# Antibody Fv variants against the universal stress protein UspA

The target is universal stress protein UspA from Halobacteriaceae.

Target sequence: MRKILVPVDGSEQADAALAYAIERFSDAEITALHVVDLPQGYFAATAGDPEEIPSVEHHKEEARELLEAVEAEAEQFGGGVETDIATGDPADEILEYASAHDFDEIVIGSRGISGVGRIVFGSVAEKVVRRAEIPVVVVH

Starting Fv, with heavy (HC) and light (LC) chains each numbered sequentially: VH: DVQLQESGPSLVKPSQTLSLTCSVTGDSISGKLWSWIRKFPGNRLEYMGYVIDSGYTYYNPSLKSRISITRDTSKNQYYLDLNSVTTEDTATYYCANNGFDYWGQGTLVTVSA VL: DIVLTQSPATLSVTPGNSVSLSCRASQSVLKFVHWYQQKSHESPRLLIKAASESVSGIPSRFSGSGSGTDFTLSINSVETEDFGMYFCQQLYQRPNTFGGGTKLEIK

The predicted pose of the binder on its target:
Amino acid sequence: MRKILVPVDGSEQADAALAYAIERFSDAEITALHVVDLPQGYFAATAGDPEEIPSVEHHKEEARELLEAVEAEAEQFGGGVETDIATGDPADEILEYASAHDFDEIVIGSRGISGVGRIVFGSVAEKVVRRAEIPVVVVH
Amino acid sequence: DVQLQESGPSLVKPSQTLSLTCSVTGDSISGKLWSWIRKFPGNRLEYMGYVIDSGYTYYNPSLKSRISITRDTSKNQYYLDLNSVTTEDTATYYCANNGFDYWGQGTLVTVSA
Amino acid sequence: DIVLTQSPATLSVTPGNSVSLSCRASQSVLKFVHWYQQKSHESPRLLIKAASESVSGIPSRFSGSGSGTDFTLSINSVETEDFGMYFCQQLYQRPNTFGGGTKLEIK
């Protein structure tokens, strides 16, 4: 069974990427992954464990709510989707998650939430395309 | 089998808040997505928004400053509040489940002075 | 918002004949279109999901096809109980939107 990784962040482009994956890979195992970004510098001041930083825990709660909506909306399409959260740099975590769980392909939106002004290609998608060792589908 | 039923006033005055209840039987609303849809005179349908058990909501941008969708899992009910209504909000209001295979019977709400 | 244009606005048919109803999206919605029937004084009834997937309890004379921007609901051998309004809905992009409807009436 093919394993397809779809990074999500609540943007229209991420939603389009998920819809594309559901249609294109209807017999695959699809995982929607949200990466909670780490606050630089704050991490060094508080603890050795980045997941215990208070701002990270708040964003993880928001991520759980986002992913609950992603699961429910996928059911409207007739698709089942697994969800997960990671913490760290978005591009690094997407690539590491894909490798660690033996994903076959990454389907990613051309632009993220912070991609205003770069309509065609966001910084996370660019880094993933350049660094991935598996096929990457970019959806816009 | 899942059954949904809308309830609330059939007449609301302009500038007031339209408040409706959807009662669900045959299934729990916990962990599920529940929608409101309305049908205007002239057969135009509009998706209004949804609520999930966690309290997460999505609202159609055309309504986002005026709409609130809430739930009470202990009563197996969810609710629609539409603020500052005008005669253009006259419509039949429906609640529906995530798959859109179960709809309430609909309730006509008229906004008139 | 994605606009769904249904045509024709009204379709008159003699029972026993077959018909096709069109739904055209302003941009690709892949396969994510549902079809509904709504008879007078009733709630919408889901007929077809995801462009072509059958729905339990719906007569086999109803079928759907299409992807991208052009979608078709086909009714083979229309029965008198089939007249009413028919709507398409796209679920590809928020907000979900509906077509303006096709009225199916007896000729």

All structures and binding effects described here come from computation, not from measurement.

## HC Y50->S

HC Y50, in CDR-H2, lies against the target's E73 and hydrogen-bonds to it. Due to Y50->S, the interaction is predicted to be severely undermined. The variant has no reliable binding position. Serine keeps a hydroxyl but is probably too short to reach the carboxylate.

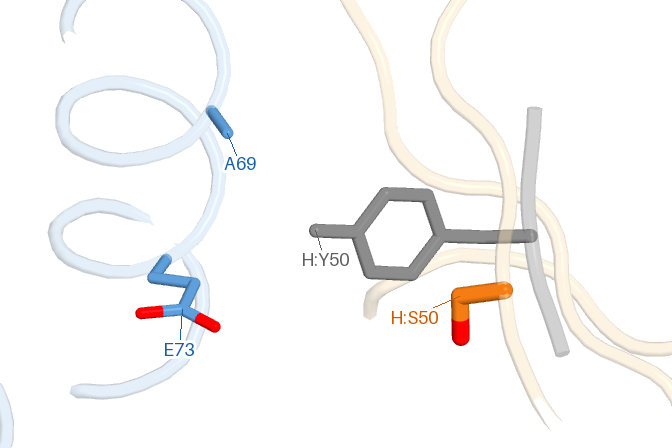
HC Y50->S near target A69 and E73, with the old side chain gray, the new one orange and target residues blue. Throughout, dashed lines are the polar contacts of just the one model drawn; the text follows the consensus of the predictions, so the two can differ.

## LC Q93->F

LC Q93, in CDR-L3, only grazes the target's E12. For Q93->F, the prediction is strongly unfavorable. The pose becomes uncertain, which so slight a contact hardly explains. Perhaps a ring is poorly tolerated beside the acid, or disturbs the loop.

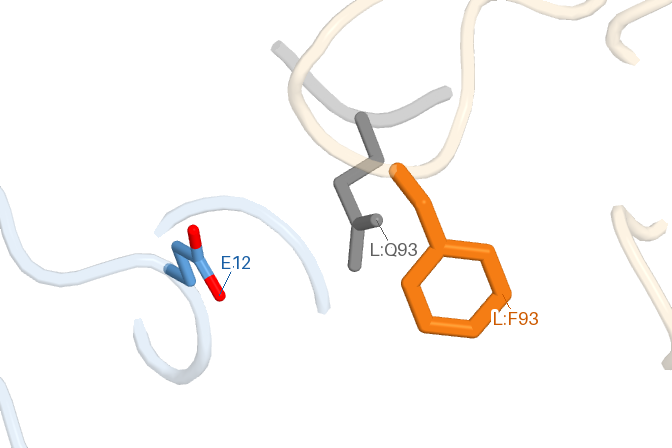
LC Q93->F near target E12.

## HC Y56->E / HC F100->Y

HC Y56 rests on the target's E65 and A69, and HC F100, in CDR-H3, on its Q76. The pair is predicted to be very unfavorable for binding. No dependable complex emerges. A glutamate facing an acidic helix could be repelled, but the hydroxyl added at position 100 may also contribute.

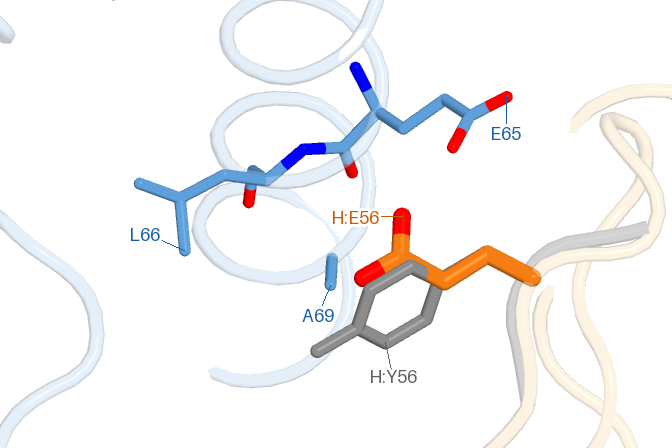
HC Y56->E, with the variant laid onto the template's pose, near target E65, L66 and A69.

## LC Y92->S

LC Y92 covers the target's A16 and A19. Due to Y92->S, the modelled interaction is greatly weakened. The Fv cannot be placed with confidence. Alanines leave a low, nonpolar patch on a helix, which a broad ring can cover and serine probably cannot.

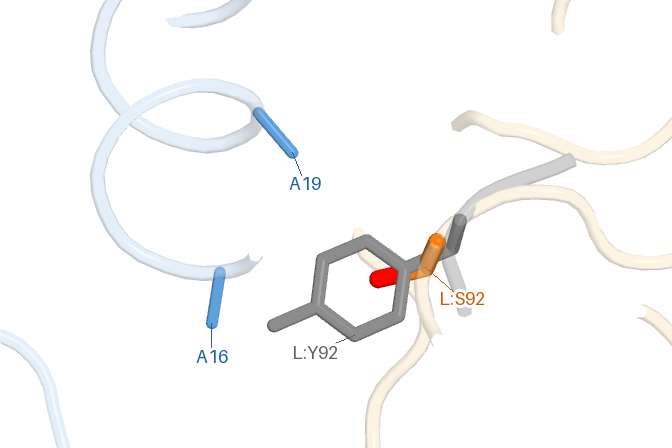
LC Y92->S near target A16 and A19.

## LC F32->K

LC F32, in CDR-L1, sits against the target's A19, I22, E23 and F77. For F32->K, the computed verdict is unfavorable. The docking is unresolved. Although lysine could in principle pair with E23, the other neighbors are hydrophobic, and burying a charge among them is likely costly.

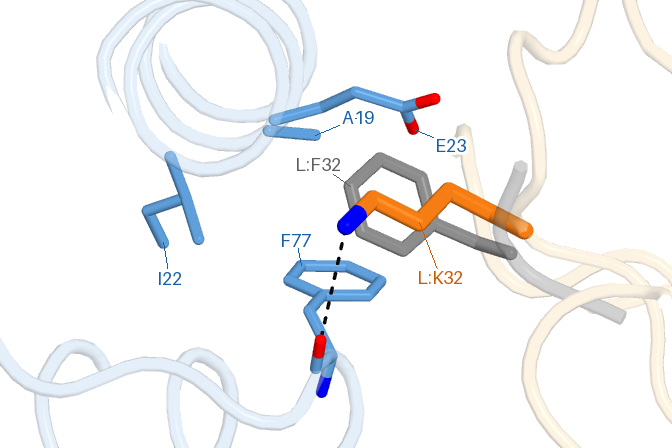
LC F32->K near target A19, I22, E23 and F77.

## HC L33->I / HC F100->Y

HC L33, in CDR-H1, touches the target's A72, while HC F100 touches Q76. Together, these substitutions are predicted to be unfavorable for binding. The binding mode is poorly defined. Isoleucine branches closer to the backbone and may fit less well, but its effect cannot be separated from the tyrosine's.

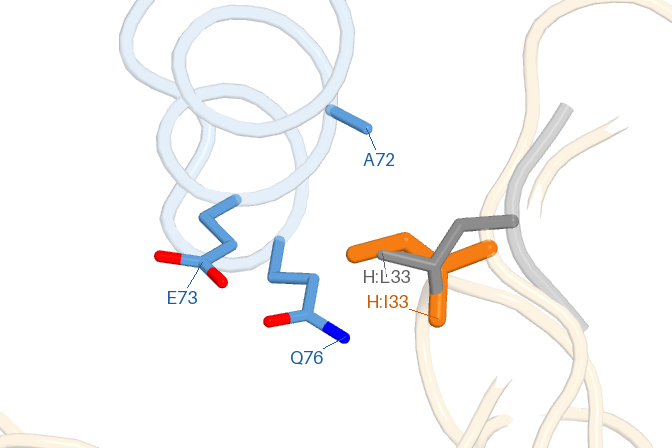
HC L33->I near target A72, E73 and Q76.

## LC F32->M

This variant again replaces the LC ring that meets target A19, I22, E23 and F77. Due to F32->M, the interaction is predicted to be reinforced. Methionine keeps A19 and F77 but lets go of I22 and E23. Since it is uncharged, unlike lysine, and more flexible than phenylalanine, it may simply fit this hydrophobic spot better. The variant becomes the template.

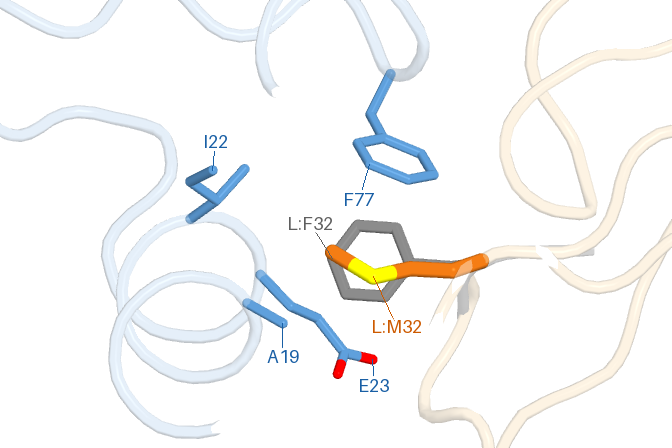
LC F32->M near target A19, I22, E23 and F77.

## HC G99->Y

HC G99, in CDR-H3, has no persistent contact with the target. For G99->Y, the prediction is essentially no effect. The tyrosine lies against target E75 and hydrogen-bonds to it, HC Y56 picks up target L66, and the HC N98 backbone bonds to target Q76. The cost of replacing a flexible glycine may offset these gains. The template is unchanged.

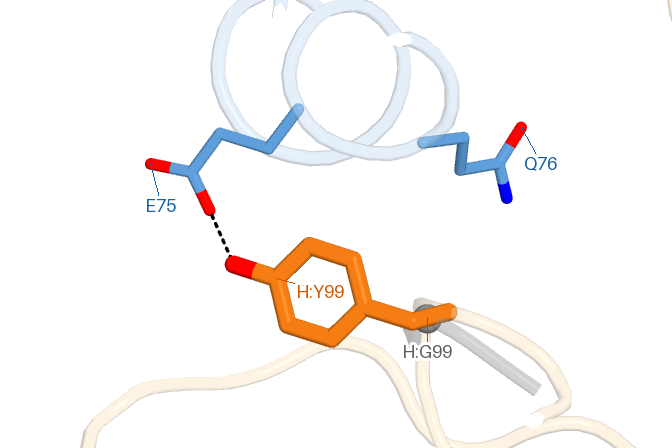
HC G99->Y near target E75 and Q76.

## LC Q93->F with LC M32

In the current template, LC Q93 rests against the target's E12. Here Q93->F is predicted to be highly unfavorable for binding. Again no clear pose forms, suggesting that the difficulty with phenylalanine is independent of the change at LC position 32.

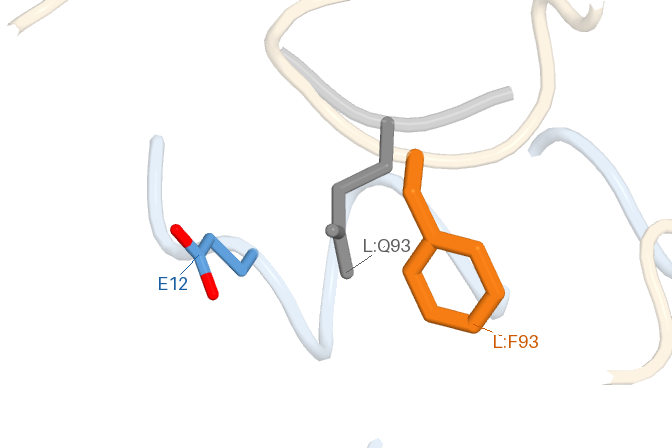
LC Q93->F near target E12.

## HC Y56->N / LC K31->N

HC Y56 lies over the target's E65 and A69, and LC K31 against its E23. Due to this pair, the modelled interaction is strengthened. HC N56 hydrogen-bonds to the E65 backbone and to E68. LC N31 stays against E23 and bonds to it through its own backbone. A neutral amide can donate hydrogen bonds to an acidic surface without the repulsion glutamate would face, though neither substitution can be credited alone. Both enter the template.

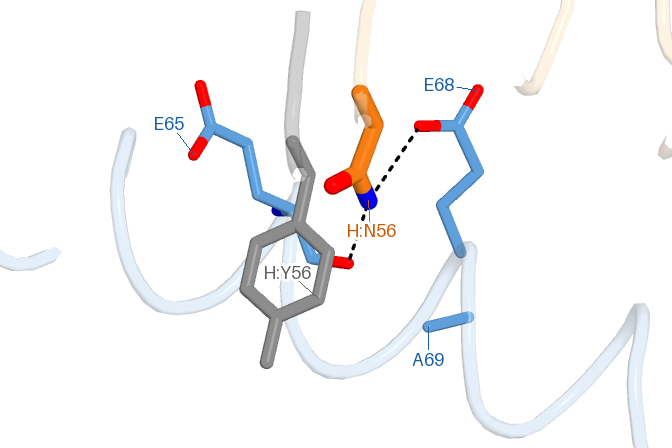
HC Y56->N near target E65, E68 and A69.

## HC Y50->A / LC N31->R

HC Y50 hydrogen-bonds to the target's E73, and LC N31 touches E23 and bonds to it through its backbone. For this combination, the prediction is strongly unfavorable. The model settles on no trustworthy arrangement. Losing the tyrosine could suffice, given the serine result, so this says little about arginine itself.

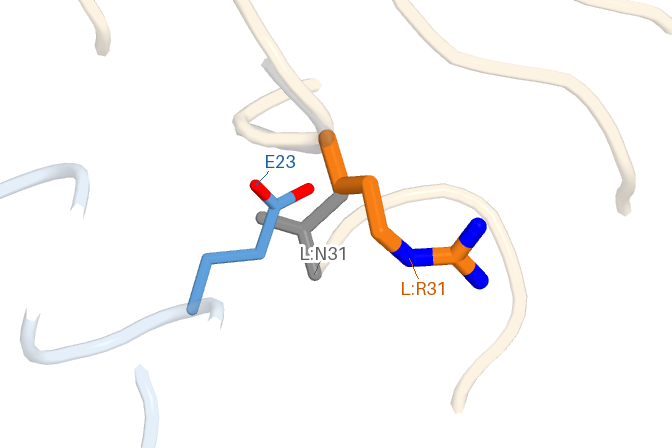
LC N31->R, with the variant laid onto the template's pose, near target E23.

## LC L91->D

LC L91, in CDR-L3, leans on the target's F77. L91->D is expected to be very unfavorable for binding. The complex is no longer well defined. Aspartate probably pays heavily for shedding water beside an aromatic ring, and it adds negative charge against an acidic target.

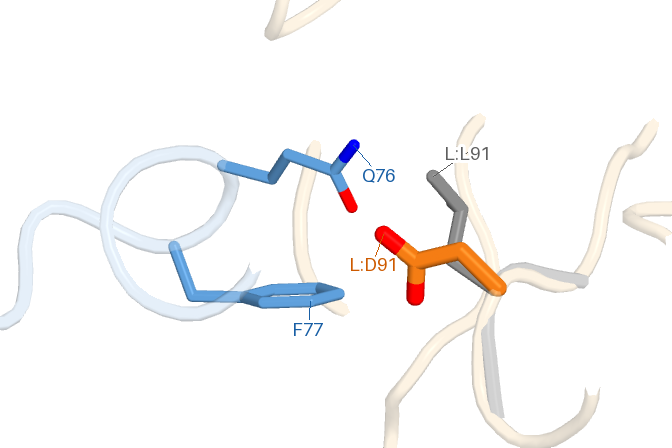
LC L91->D, laid onto the template's pose, near target Q76 and F77.

## LC L91->N / LC Y92->G

In the template, LC L91 contacts the target's F77 and LC Y92 its A19. Due to these substitutions, the interaction is predicted to suffer badly. N91 still reaches F77, but G92 makes no lasting contact. HC L33, Y50 and I52 gain packing on target Q76, E73 and A72, respectively, while HC N98 loses its hydrogen bond to Q76. Reduced hydrophobic cover at either LC position could be responsible, consistent with the earlier single substitutions.

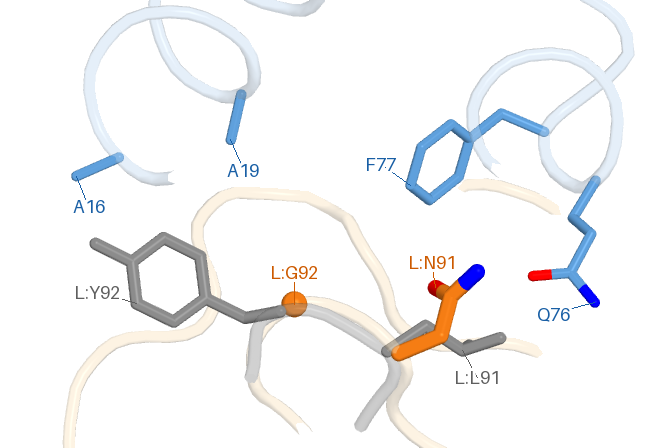
LC L91->N / LC Y92->G near target A16, A19, Q76 and F77.

## LC L30->F

LC L30, in CDR-L1, touches only the target's A19 in this template. For L30->F, the computed verdict is favorable. The ring spans target A16, A19 and Y20. LC Y92 also gains contact with target D15 and a hydrogen bond to the A16 backbone, and framework LC S67 bonds to target E23. The larger, flat side chain probably covers the alanine patch better and helps seat the light chain. This becomes the template.

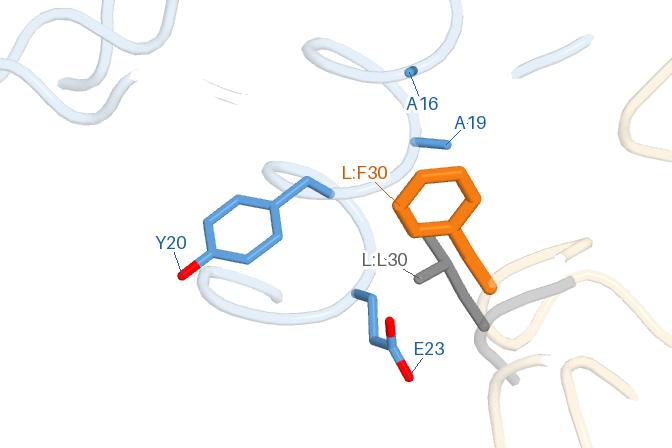
LC L30->F near target A16, A19, Y20 and E23.

## HC G99->Y with LC F30

HC G99 still has no stable partner on the target. In this background, G99->Y is predicted to be unfavorable for binding. The ring touches target E75 without hydrogen-bonding to it. LC N31 regains its backbone bond to target E23, but HC N98 loses its bond to Q76. A substitution that was neutral earlier may now displace its neighbor, so the glycine stays.

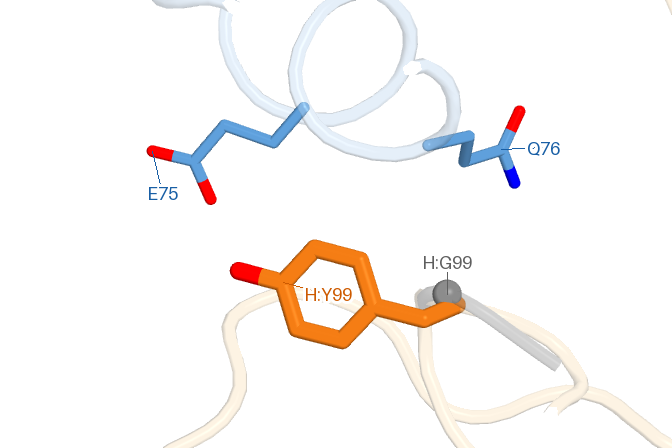
HC G99->Y near target E75 and Q76.

## HC F100->Y / LC Q93->F

HC F100 sits against the target's Q76, and LC Q93 just brushes E12. Due to this pair, the modelled interaction is severely undermined. No convincing pose is found. Q93->F was damaging enough alone to account for this, leaving the effect of F100->Y unknown.

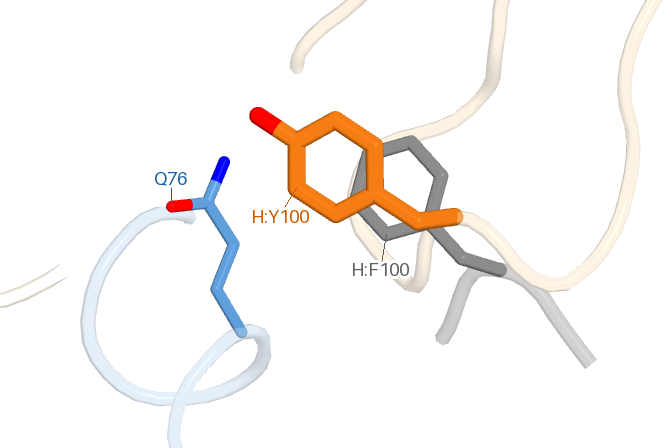
HC F100->Y near target Q76.

## HC G99->Y / LC Q93->F

HC G99 makes no sustained target contact, and LC Q93 skims target E12. For the two substitutions together, the prediction is strongly unfavorable. The Fv's placement is uncertain. Each has been detrimental alone, and nothing suggests that one compensates for the other.

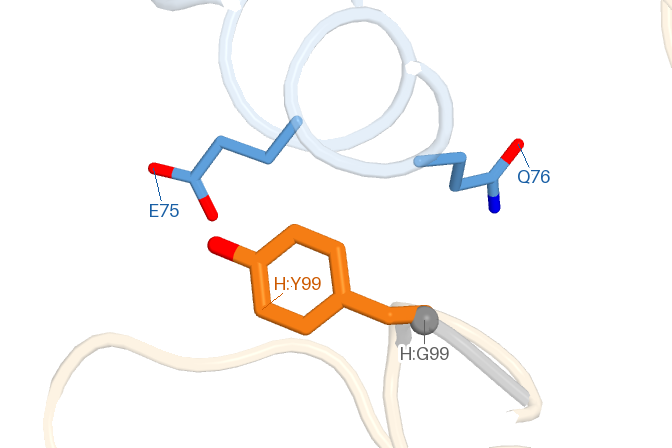
HC G99->Y, with the variant laid onto the template's pose, near target E75 and Q76.

## The resulting design

The best design carries HC Y56->N / LC L30->F / LC K31->N / LC F32->M. It is predicted to bind far better than the starting Fv, with a confidently modelled interface.

Final sequence: VH: DVQLQESGPSLVKPSQTLSLTCSVTGDSISGKLWSWIRKFPGNRLEYMGYVIDSGNTYYNPSLKSRISITRDTSKNQYYLDLNSVTTEDTATYYCANNGFDYWGQGTLVTVSA VL: DIVLTQSPATLSVTPGNSVSLSCRASQSVFNMVHWYQQKSHESPRLLIKAASESVSGIPSRFSGSGSGTDFTLSINSVETEDFGMYFCQQLYQRPNTFGGGTKLEIK

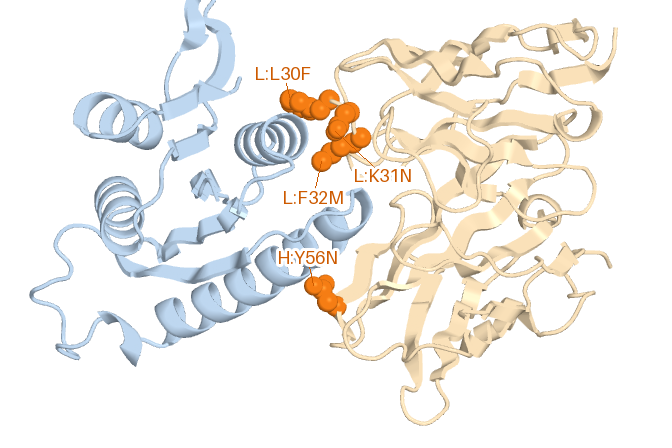
The final complex, with the target pale blue, the binder pale orange and side chains that differ from the start as orange spheres.

## What the predictions favor against UspA

On the light chain, the predictions favor hydrophobic cover for the target's A16, A19, Y20 and F77. That means aromatic rings at LC 30 and 92, a flexible nonpolar methionine at LC 32, and leucine at LC 91.

The target's acidic residues appear to suit hydrogen-bond donors of the right length. HC Y50 reaches target E73, which also forms a salt bridge with LC R94, while HC S54 and N56 meet E68. The asparagines at HC 56 and LC 31 are favored as a pair. HC N98 and LC H34 hydrogen-bond to target Q76, though neither was varied.

The predictions argue against shrinking HC Y50 or LC Y92, placing lysine at LC 32 or aspartate at LC 91, and putting phenylalanine at LC 93. Tyrosine at HC 99 adds contact with no predicted benefit, so the fit of a side chain appears to matter more than how much it touches.